# Minibinder substitutions against a Bacillales dihydrofolate reductase

Target, dihydrofolate reductase from Bacillales: MISYIVAHDPNLVIGKDNQLPWHLPGDLAYFKKQTMGKAMVMGRKTFESIGRPLPGRLNIVVTRNSDYQADGAVVVNTVGDAVNRAREYAPEVMVIGGAGLFNELMDQADRLYVTLVKQPFEGDTYFPEYREDWVLVSRSEEHQSDDGIAYDYRVYERKQTL

Starting minibinder, 82 residues: RHIRERLKELAKRVTDPELKQFIRRVAYQLYRYGFLGSEDDSPESVNAELAKLSLDDLRDFMRRYFPKASEERIEEVVRRLQ

A model of the two together, with the target as the first chain:
Amino acid sequence: MISYIVAHDPNLVIGKDNQLPWHLPGDLAYFKKQTMGKAMVMGRKTFESIGRPLPGRLNIVVTRNSDYQADGAVVVNTVGDAVNRAREYAPEVMVIGGAGLFNELMDQADRLYVTLVKQPFEGDTYFPEYREDWVLVSRSEEHQSDDGIAYDYRVYERKQTL
Amino acid sequence: RHIRERLKELAKRVTDPELKQFIRRVAYQLYRYGFLGSEDDSPESVNAELAKLSLDDLRDFMRRYFPKASEERIEEVVRRLQ
Repeated sequence: MISYIVAHDPNLVIGKDNQLPWHLPGDLAYFKKQTMGKAMVMGRKTFESIGRPLPGRLNIVVTRNSDYQADGAVVVNTVGDAVNRAREYAPEVMVIGGAGLFNELMDQADRLYVTLVKQPFEGDTYFPEYREDWVLVSRSEEHQSDDGIAYDYRVYERKQTL
Repeated sequence: RHIRERLKELAKRVTDPELKQFIRRVAYQLYRYGFLGSEDDSPESVNAELAKLSLDDLRDFMRRYFPKASEERIEEVVRRLQ
């Protein structure tokens, strides 16, 4: 099973200047909970944004640079190798970004864990449009950050063709 | 008492809006770093992760996450924490 985990605004913004445009401690807790004990698949820029391999989870970094090294992470050069390595570790493969990796794996994704940030932000990085092909199967209560940013957690599953 | 809490207290005292916002952003990125690096969600575990950081580590952290920040701004933050 290939799952995405992402936070995006109403316009599908996921980043600006290689950082999140928002500060949501509750979303960090959600991210840790959903990824713990699983394999995380990420691009190099996402790994460097996190700044370290994360404990309790298999950290897989996808990069075309065959000389790239990341202590405490598994470095692979293709998305296919990343998915194969992740499946050896746990049944659910967690794709955590960035935009390039989301775009590349979108046709194979089975589930989206989405944090909807309910106000627009300026951004330079976007999540692919998905809503016509996906069914909302779960929605949390609304949360609010200390700064008044409203958000909730949604789970989407791919529409089945019958 | 750890670096992130000291930054949050410093931000309350700073009157320059740009410096205040920079300090708040640094404090959040440190929280994110410590929180994601700990195995549980307790404040004690996050603080334990952040307690490993020196002021030199904080300089490197600010350069890495805020590449548009001037060295002067970075050293001003570090100086005020001393």

The target site combines nonpolar residues (Pro25, Leu28, Ala29, Phe31, Ile50, Leu54, Pro55) with basic Lys32, Arg52 and Arg57. Asp17, Gln19, His23 and the backbone from Ser49 to Gly51 offer further polar partners. The binder engages mainly through helix 2 and the following loop, with additional contacts around helix 4.

All structures and binding effects described here are computed rather than measured. Each candidate is built on and compared with the reference, the best design up to that point.

## R32M

Binder Arg32, in helix 2, rests against target Leu28 and hydrogen-bonds to the Ser49 backbone. With methionine here, predicted affinity decreases sharply, and the starting design remains the reference.

The complex cannot be modelled reliably, so the new contacts are unknown. Methionine is long and flexible, but its side chain donates no hydrogen bonds, which suggests that arginine's polar tip matters.

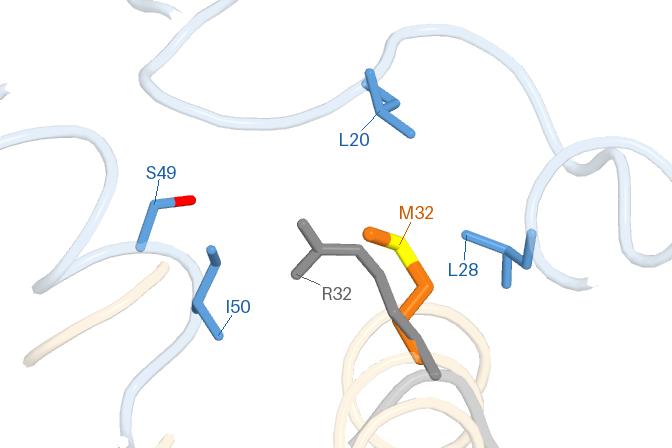
R32M with target Leu20, Leu28, Ser49 and Ile50, showing the old side chain in gray, the new one in orange and target residues in blue. The close-ups each come from a single predicted structure, whose polar contacts are dashed; the text follows the consensus of the predictions, so the two can differ.

## Y65F

In helix 4, binder Tyr65 contacts target Ser49 and hydrogen-bonds to the backbone of Ser49, Ile50 and Gly51, while its own backbone bonds to Gln19. The predicted effect of phenylalanine is positive, and Y65F is carried forward.

Phe65 keeps the Gln19 bond and lies against Gly51. Binder Gln29 gains a bond to the target's Ser49 backbone, and binder Tyr33 also meets Gly51. Removing the hydroxyl may let neighboring side chains settle better against this stretch.

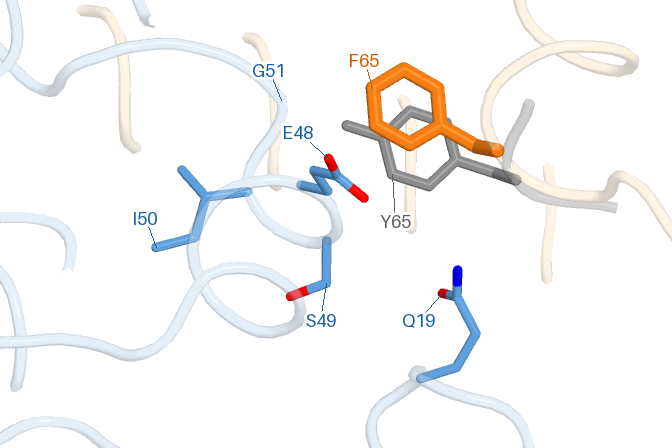
Y65F with target Gln19 and Glu48 through Gly51.

## G34V

Binder Gly34, in helix 2, only grazes target Arg52. Predicted affinity is higher with valine, so the reference becomes G34V+Y65F.

Val34 has similarly little contact with Arg52. Elsewhere, binder Leu36 reaches target Leu28, and binder Glu49 loses its salt bridge to Arg52. Direct contacts do not explain the gain, though replacing a flexible glycine may steady this segment.

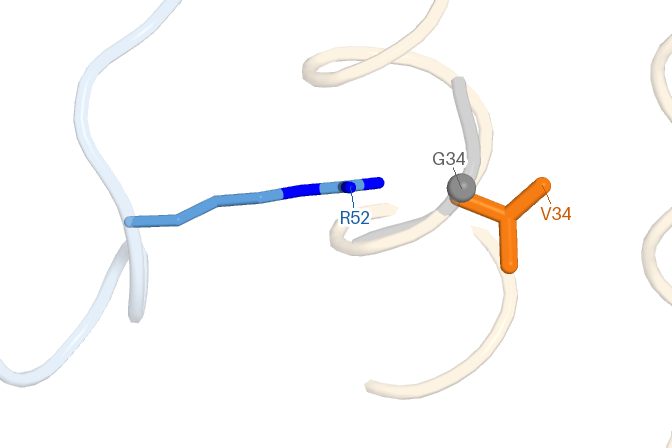
G34V beside target Arg52.

## R32Y+G37Y

In the reference, binder Arg32 touches target Leu20, Leu28 and Ile50 and hydrogen-bonds to Ser49. Binder Gly37, at the end of helix 2, skims target Arg52, Leu54 and Pro55. Tyrosine at both positions has a strongly negative predicted effect, and neither is kept.

No dependable binding geometry emerges. Loss of the arginine's bonds or crowding by either ring could be responsible.

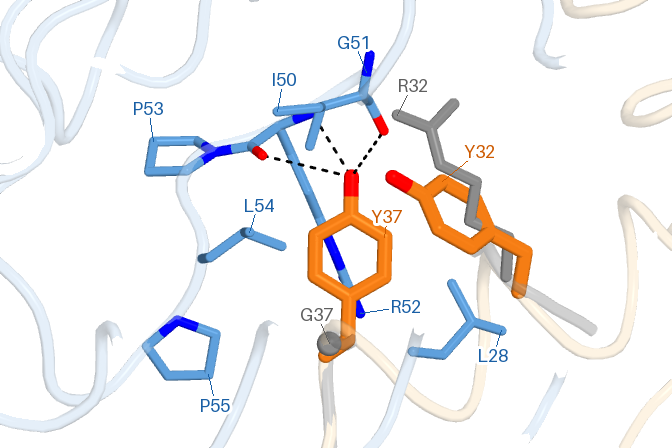
R32Y+G37Y with target Leu28 and Ile50 through Pro55.

## R24H+F35Q

Both positions lie in helix 2. Binder Arg24 contacts target His23 and forms a salt bridge with Asp147, while binder Phe35 covers target Leu28, Ala29 and Lys32. Predicted affinity is much lower for this candidate, and the reference stands.

His24 only brushes His23. Gln35 retains the Leu28 contact and a backbone bond to Lys32 but gives up the remaining packing, and binder Leu36 loses its backbone bond to target Arg57. Reduced nonpolar coverage is a plausible cause, although neither substitution is tested alone.

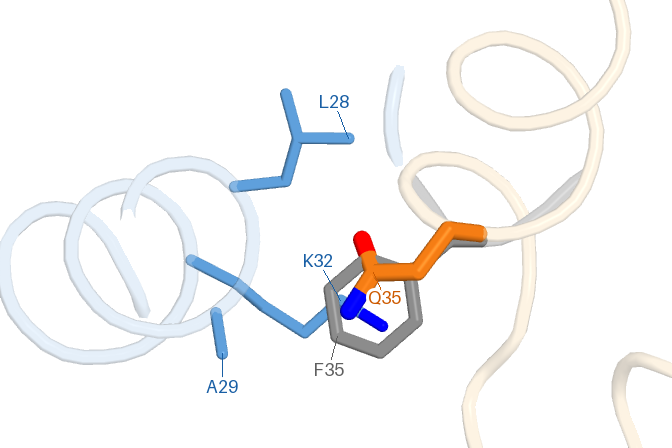
F35Q with target Leu28, Ala29 and Lys32.

## L36Q

Binder Leu36, in helix 2, sits among target Leu28, Phe31 and Leu54, with its backbone bonded to Arg57. Predicted affinity decreases with glutamine, so leucine stays.

Gln36 keeps the Phe31, Leu54 and Arg57 contacts and trades packing against Leu28 for a bond to its backbone. Binder Arg32 loses its bond to the target's Ser49 backbone. The new hydrogen bond probably does not repay the cost of placing an amide in nonpolar surroundings.

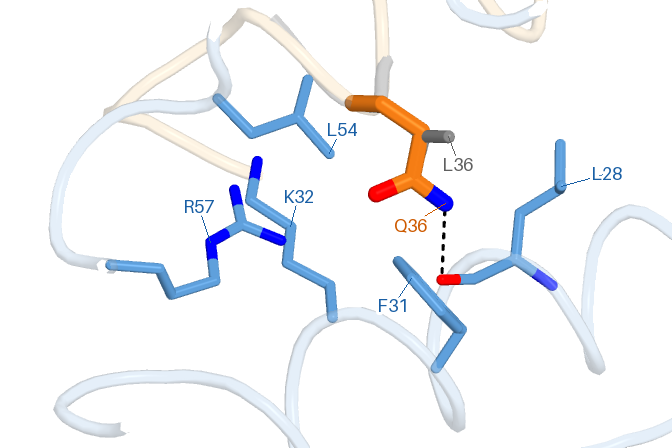
L36Q with target Leu28, Phe31, Lys32, Leu54 and Arg57.

## L36W+E39H

Binder Leu36 occupies the target patch of Leu28, Phe31 and Leu54, and binder Glu39, in the following loop, leans on target Pro55. With tryptophan and histidine, predicted affinity is essentially unchanged, and the pair is not adopted.

Trp36 preserves leucine's contacts, adds target Ile50 and bonds to the Leu28 backbone. His39 still meets Pro55, while binder Tyr31 loses target Pro25. The patch seems to have room for a larger hydrophobic residue, though the two substitutions could offset each other.

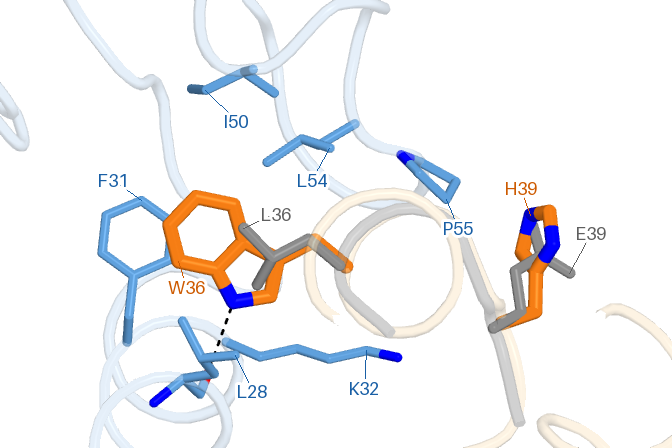
L36W+E39H with target Leu28, Phe31, Ile50, Leu54 and Pro55.

## S38N+K68N

In the binder's loops, Ser38 bonds through its backbone to target Lys32, and Lys68 is in marginal contact with target Asp17. The predicted effect of asparagine at both is neutral, leaving the reference in place.

Asn38 keeps the backbone bond, and Asn68 has no persistent partner. Apparently neither original side chain contributes much.

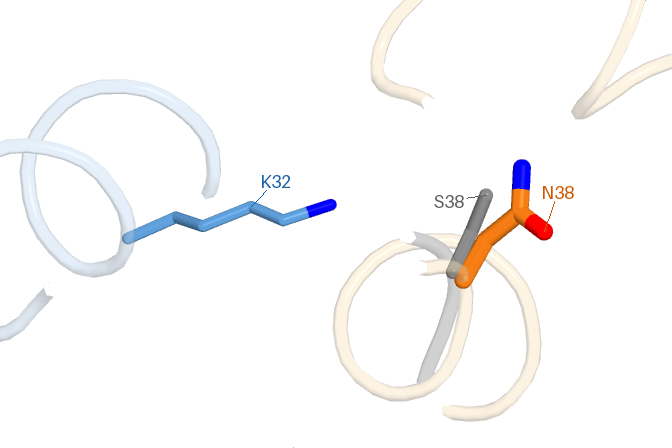
S38N beside target Lys32.

## R24S+R25D

Binder Arg24 touches target His23 and pairs with Asp147. Its helix 2 neighbor Arg25 makes only glancing contact with target Lys16, Asp17 and His23. With serine and aspartate, predicted affinity increases, and both substitutions join G34V+Y65F in the reference.

Ser24 gives up the salt bridge and hardly reaches His23, whereas Asp25 hydrogen-bonds to that histidine. The new bond may help, as may reduced positive charge near target Lys16, but the two substitutions' contributions cannot be separated.

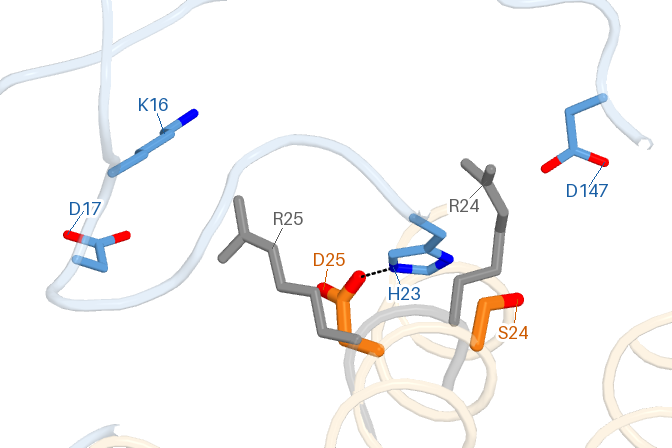
R24S+R25D with target Lys16, Asp17, His23 and Asp147.

## Q29M

Binder Gln29, in helix 2, hydrogen-bonds to the backbone of target Ser49. Methionine leaves predicted affinity about level and is not retained.

Met29 scarcely contacts Ser49, and binder Arg32 loses contact with target Ile50. The glutamine bond appears dispensable, perhaps because Arg32 still holds Ser49.

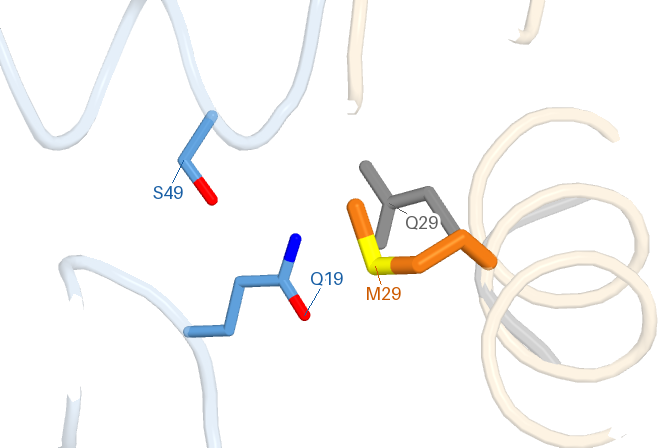
Q29M with target Gln19 and Ser49.

## S38T

The backbone of binder loop residue Ser38 bonds to target Lys32. Threonine makes no appreciable difference to predicted affinity, so serine stays.

Thr38 adds a side-chain bond to Lys32, but packing is lost between binder Leu36 and target Leu28, and between binder Asp41 and Lys32. These changes may cancel.

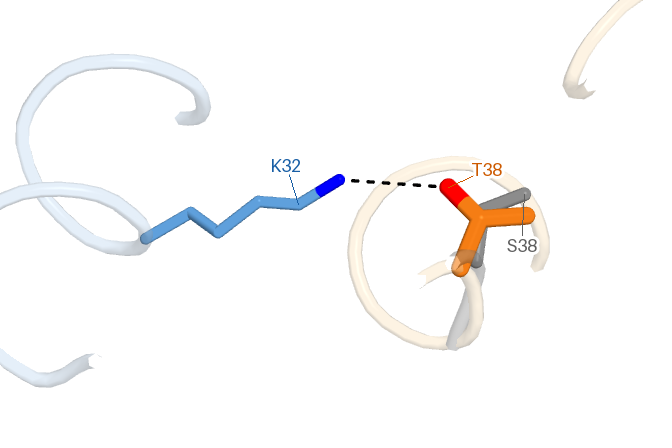
S38T beside target Lys32.

## F65P

Binder Phe65, in helix 4, lies against target Gly51 and bonds through its backbone to Gln19. For proline the predicted effect is negative, and the reference keeps phenylalanine.

Pro65 has only faint contact with target Asn18, Gln19 and Ser49. Binder Arg64 loses its bond and packing with target Gly51, and binder Gln29 its bond to Ser49. Proline lacks both an aromatic ring and a backbone NH, and it probably distorts the helix locally.

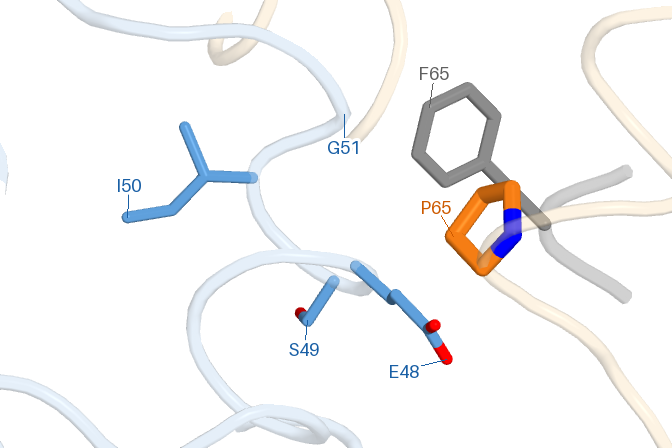
F65P with target Glu48, Ser49, Ile50 and Gly51.

## Y31F

Binder Tyr31, in helix 2, rests on target Pro25 and Leu28. Predicted affinity is about the same with phenylalanine, and the reference is unchanged.

The new ring touches the same residues, suggesting that the hydroxyl adds little.

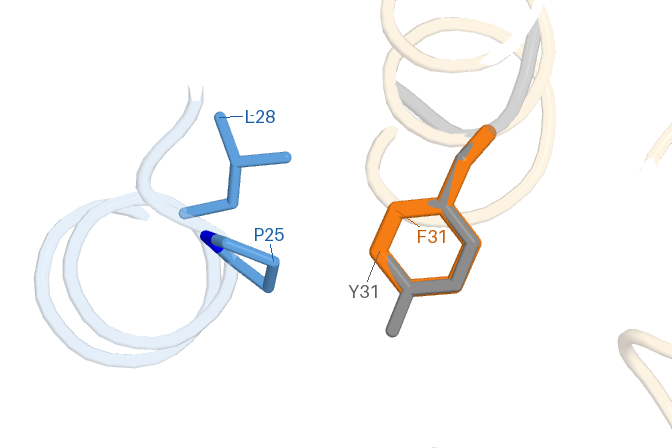
Y31F with target Pro25 and Leu28.

## K68T

In the current reference, binder loop residue Lys68 forms a salt bridge with target Asp17. Threonine has a neutral predicted effect and is not carried forward.

Thr68 makes no lasting contact with the target. The bridge seems to be worth little, as is common for charge pairs exposed to water.

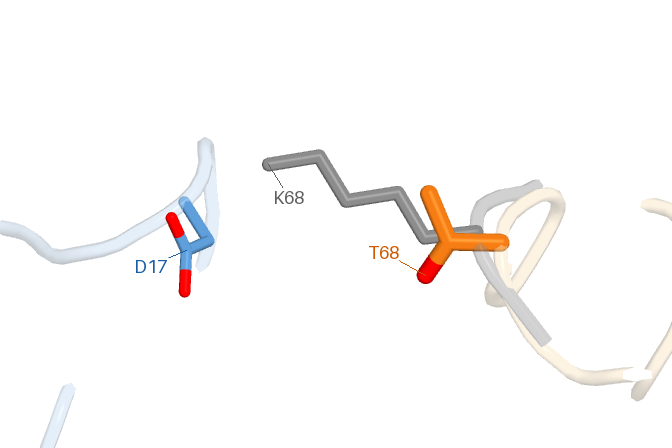
K68T with target Asp17.

## Y28H+R32I

In helix 2, binder Tyr28 spans target His23, Leu24, Pro25 and Leu28 and bonds to the Leu24 backbone. Binder Arg32 touches target Leu28 and Ile50 and bonds to the backbone and side chain of Ser49. With histidine and isoleucine, predicted affinity decreases steeply, and the candidate is set aside.

His28 retains only His23, and Ile32 only Leu28. Binder Tyr31 gains contact with target His23, while binder Asp25 loses its bond there. The result is consistent with R32M, but the smaller ring at position 28 may also contribute.

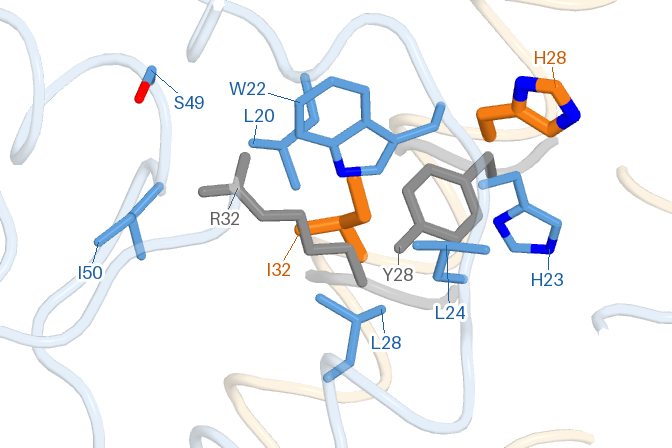
Y28H+R32I with target His23, Leu24, Leu28, Ser49 and Ile50.

## R24S+R25D+G34V+Y65F

The best design overall: RHIRERLKELAKRVTDPELKQFISDVAYQLYRYVFLGSEDDSPESVNAELAKLSLDDLRDFMRRFFPKASEERIEEVVRRLQ

Its predicted affinity is much higher than that of the starting design, and its interface is modelled with confidence.

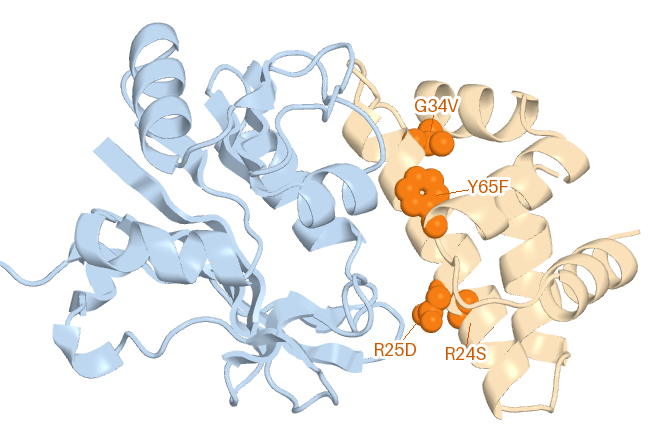
The whole final complex, with the target in pale blue, the binder in pale orange and the side chains that differ from the start as orange spheres.

## What this target wants from a binder

The predictions favor a helix 2 that covers the target surface around Leu28 with aromatic residues at binder positions 28, 31 and 35 and a hydrophobic residue at 36. They also favor Arg32, which combines packing with hydrogen bonds to target Ser49. The evidence for positions 28 and 35 comes only from contacts and paired substitutions.

Elsewhere on the binder, they prefer phenylalanine to tyrosine or proline at 65, valine to glycine at 34, and Ser24 with Asp25 to two arginines near target His23. Positions 29, 38, 39 and 68 tolerate the substitutions tried, and an extra hydrogen bond or salt bridge does not reliably raise predicted affinity.

The predictions argue against replacing binder Arg32, putting a polar amide at 36 or placing proline at 65. Histidine at 28, glutamine at 35 and tyrosine at 37 are also suspect, although each appears only alongside another substitution.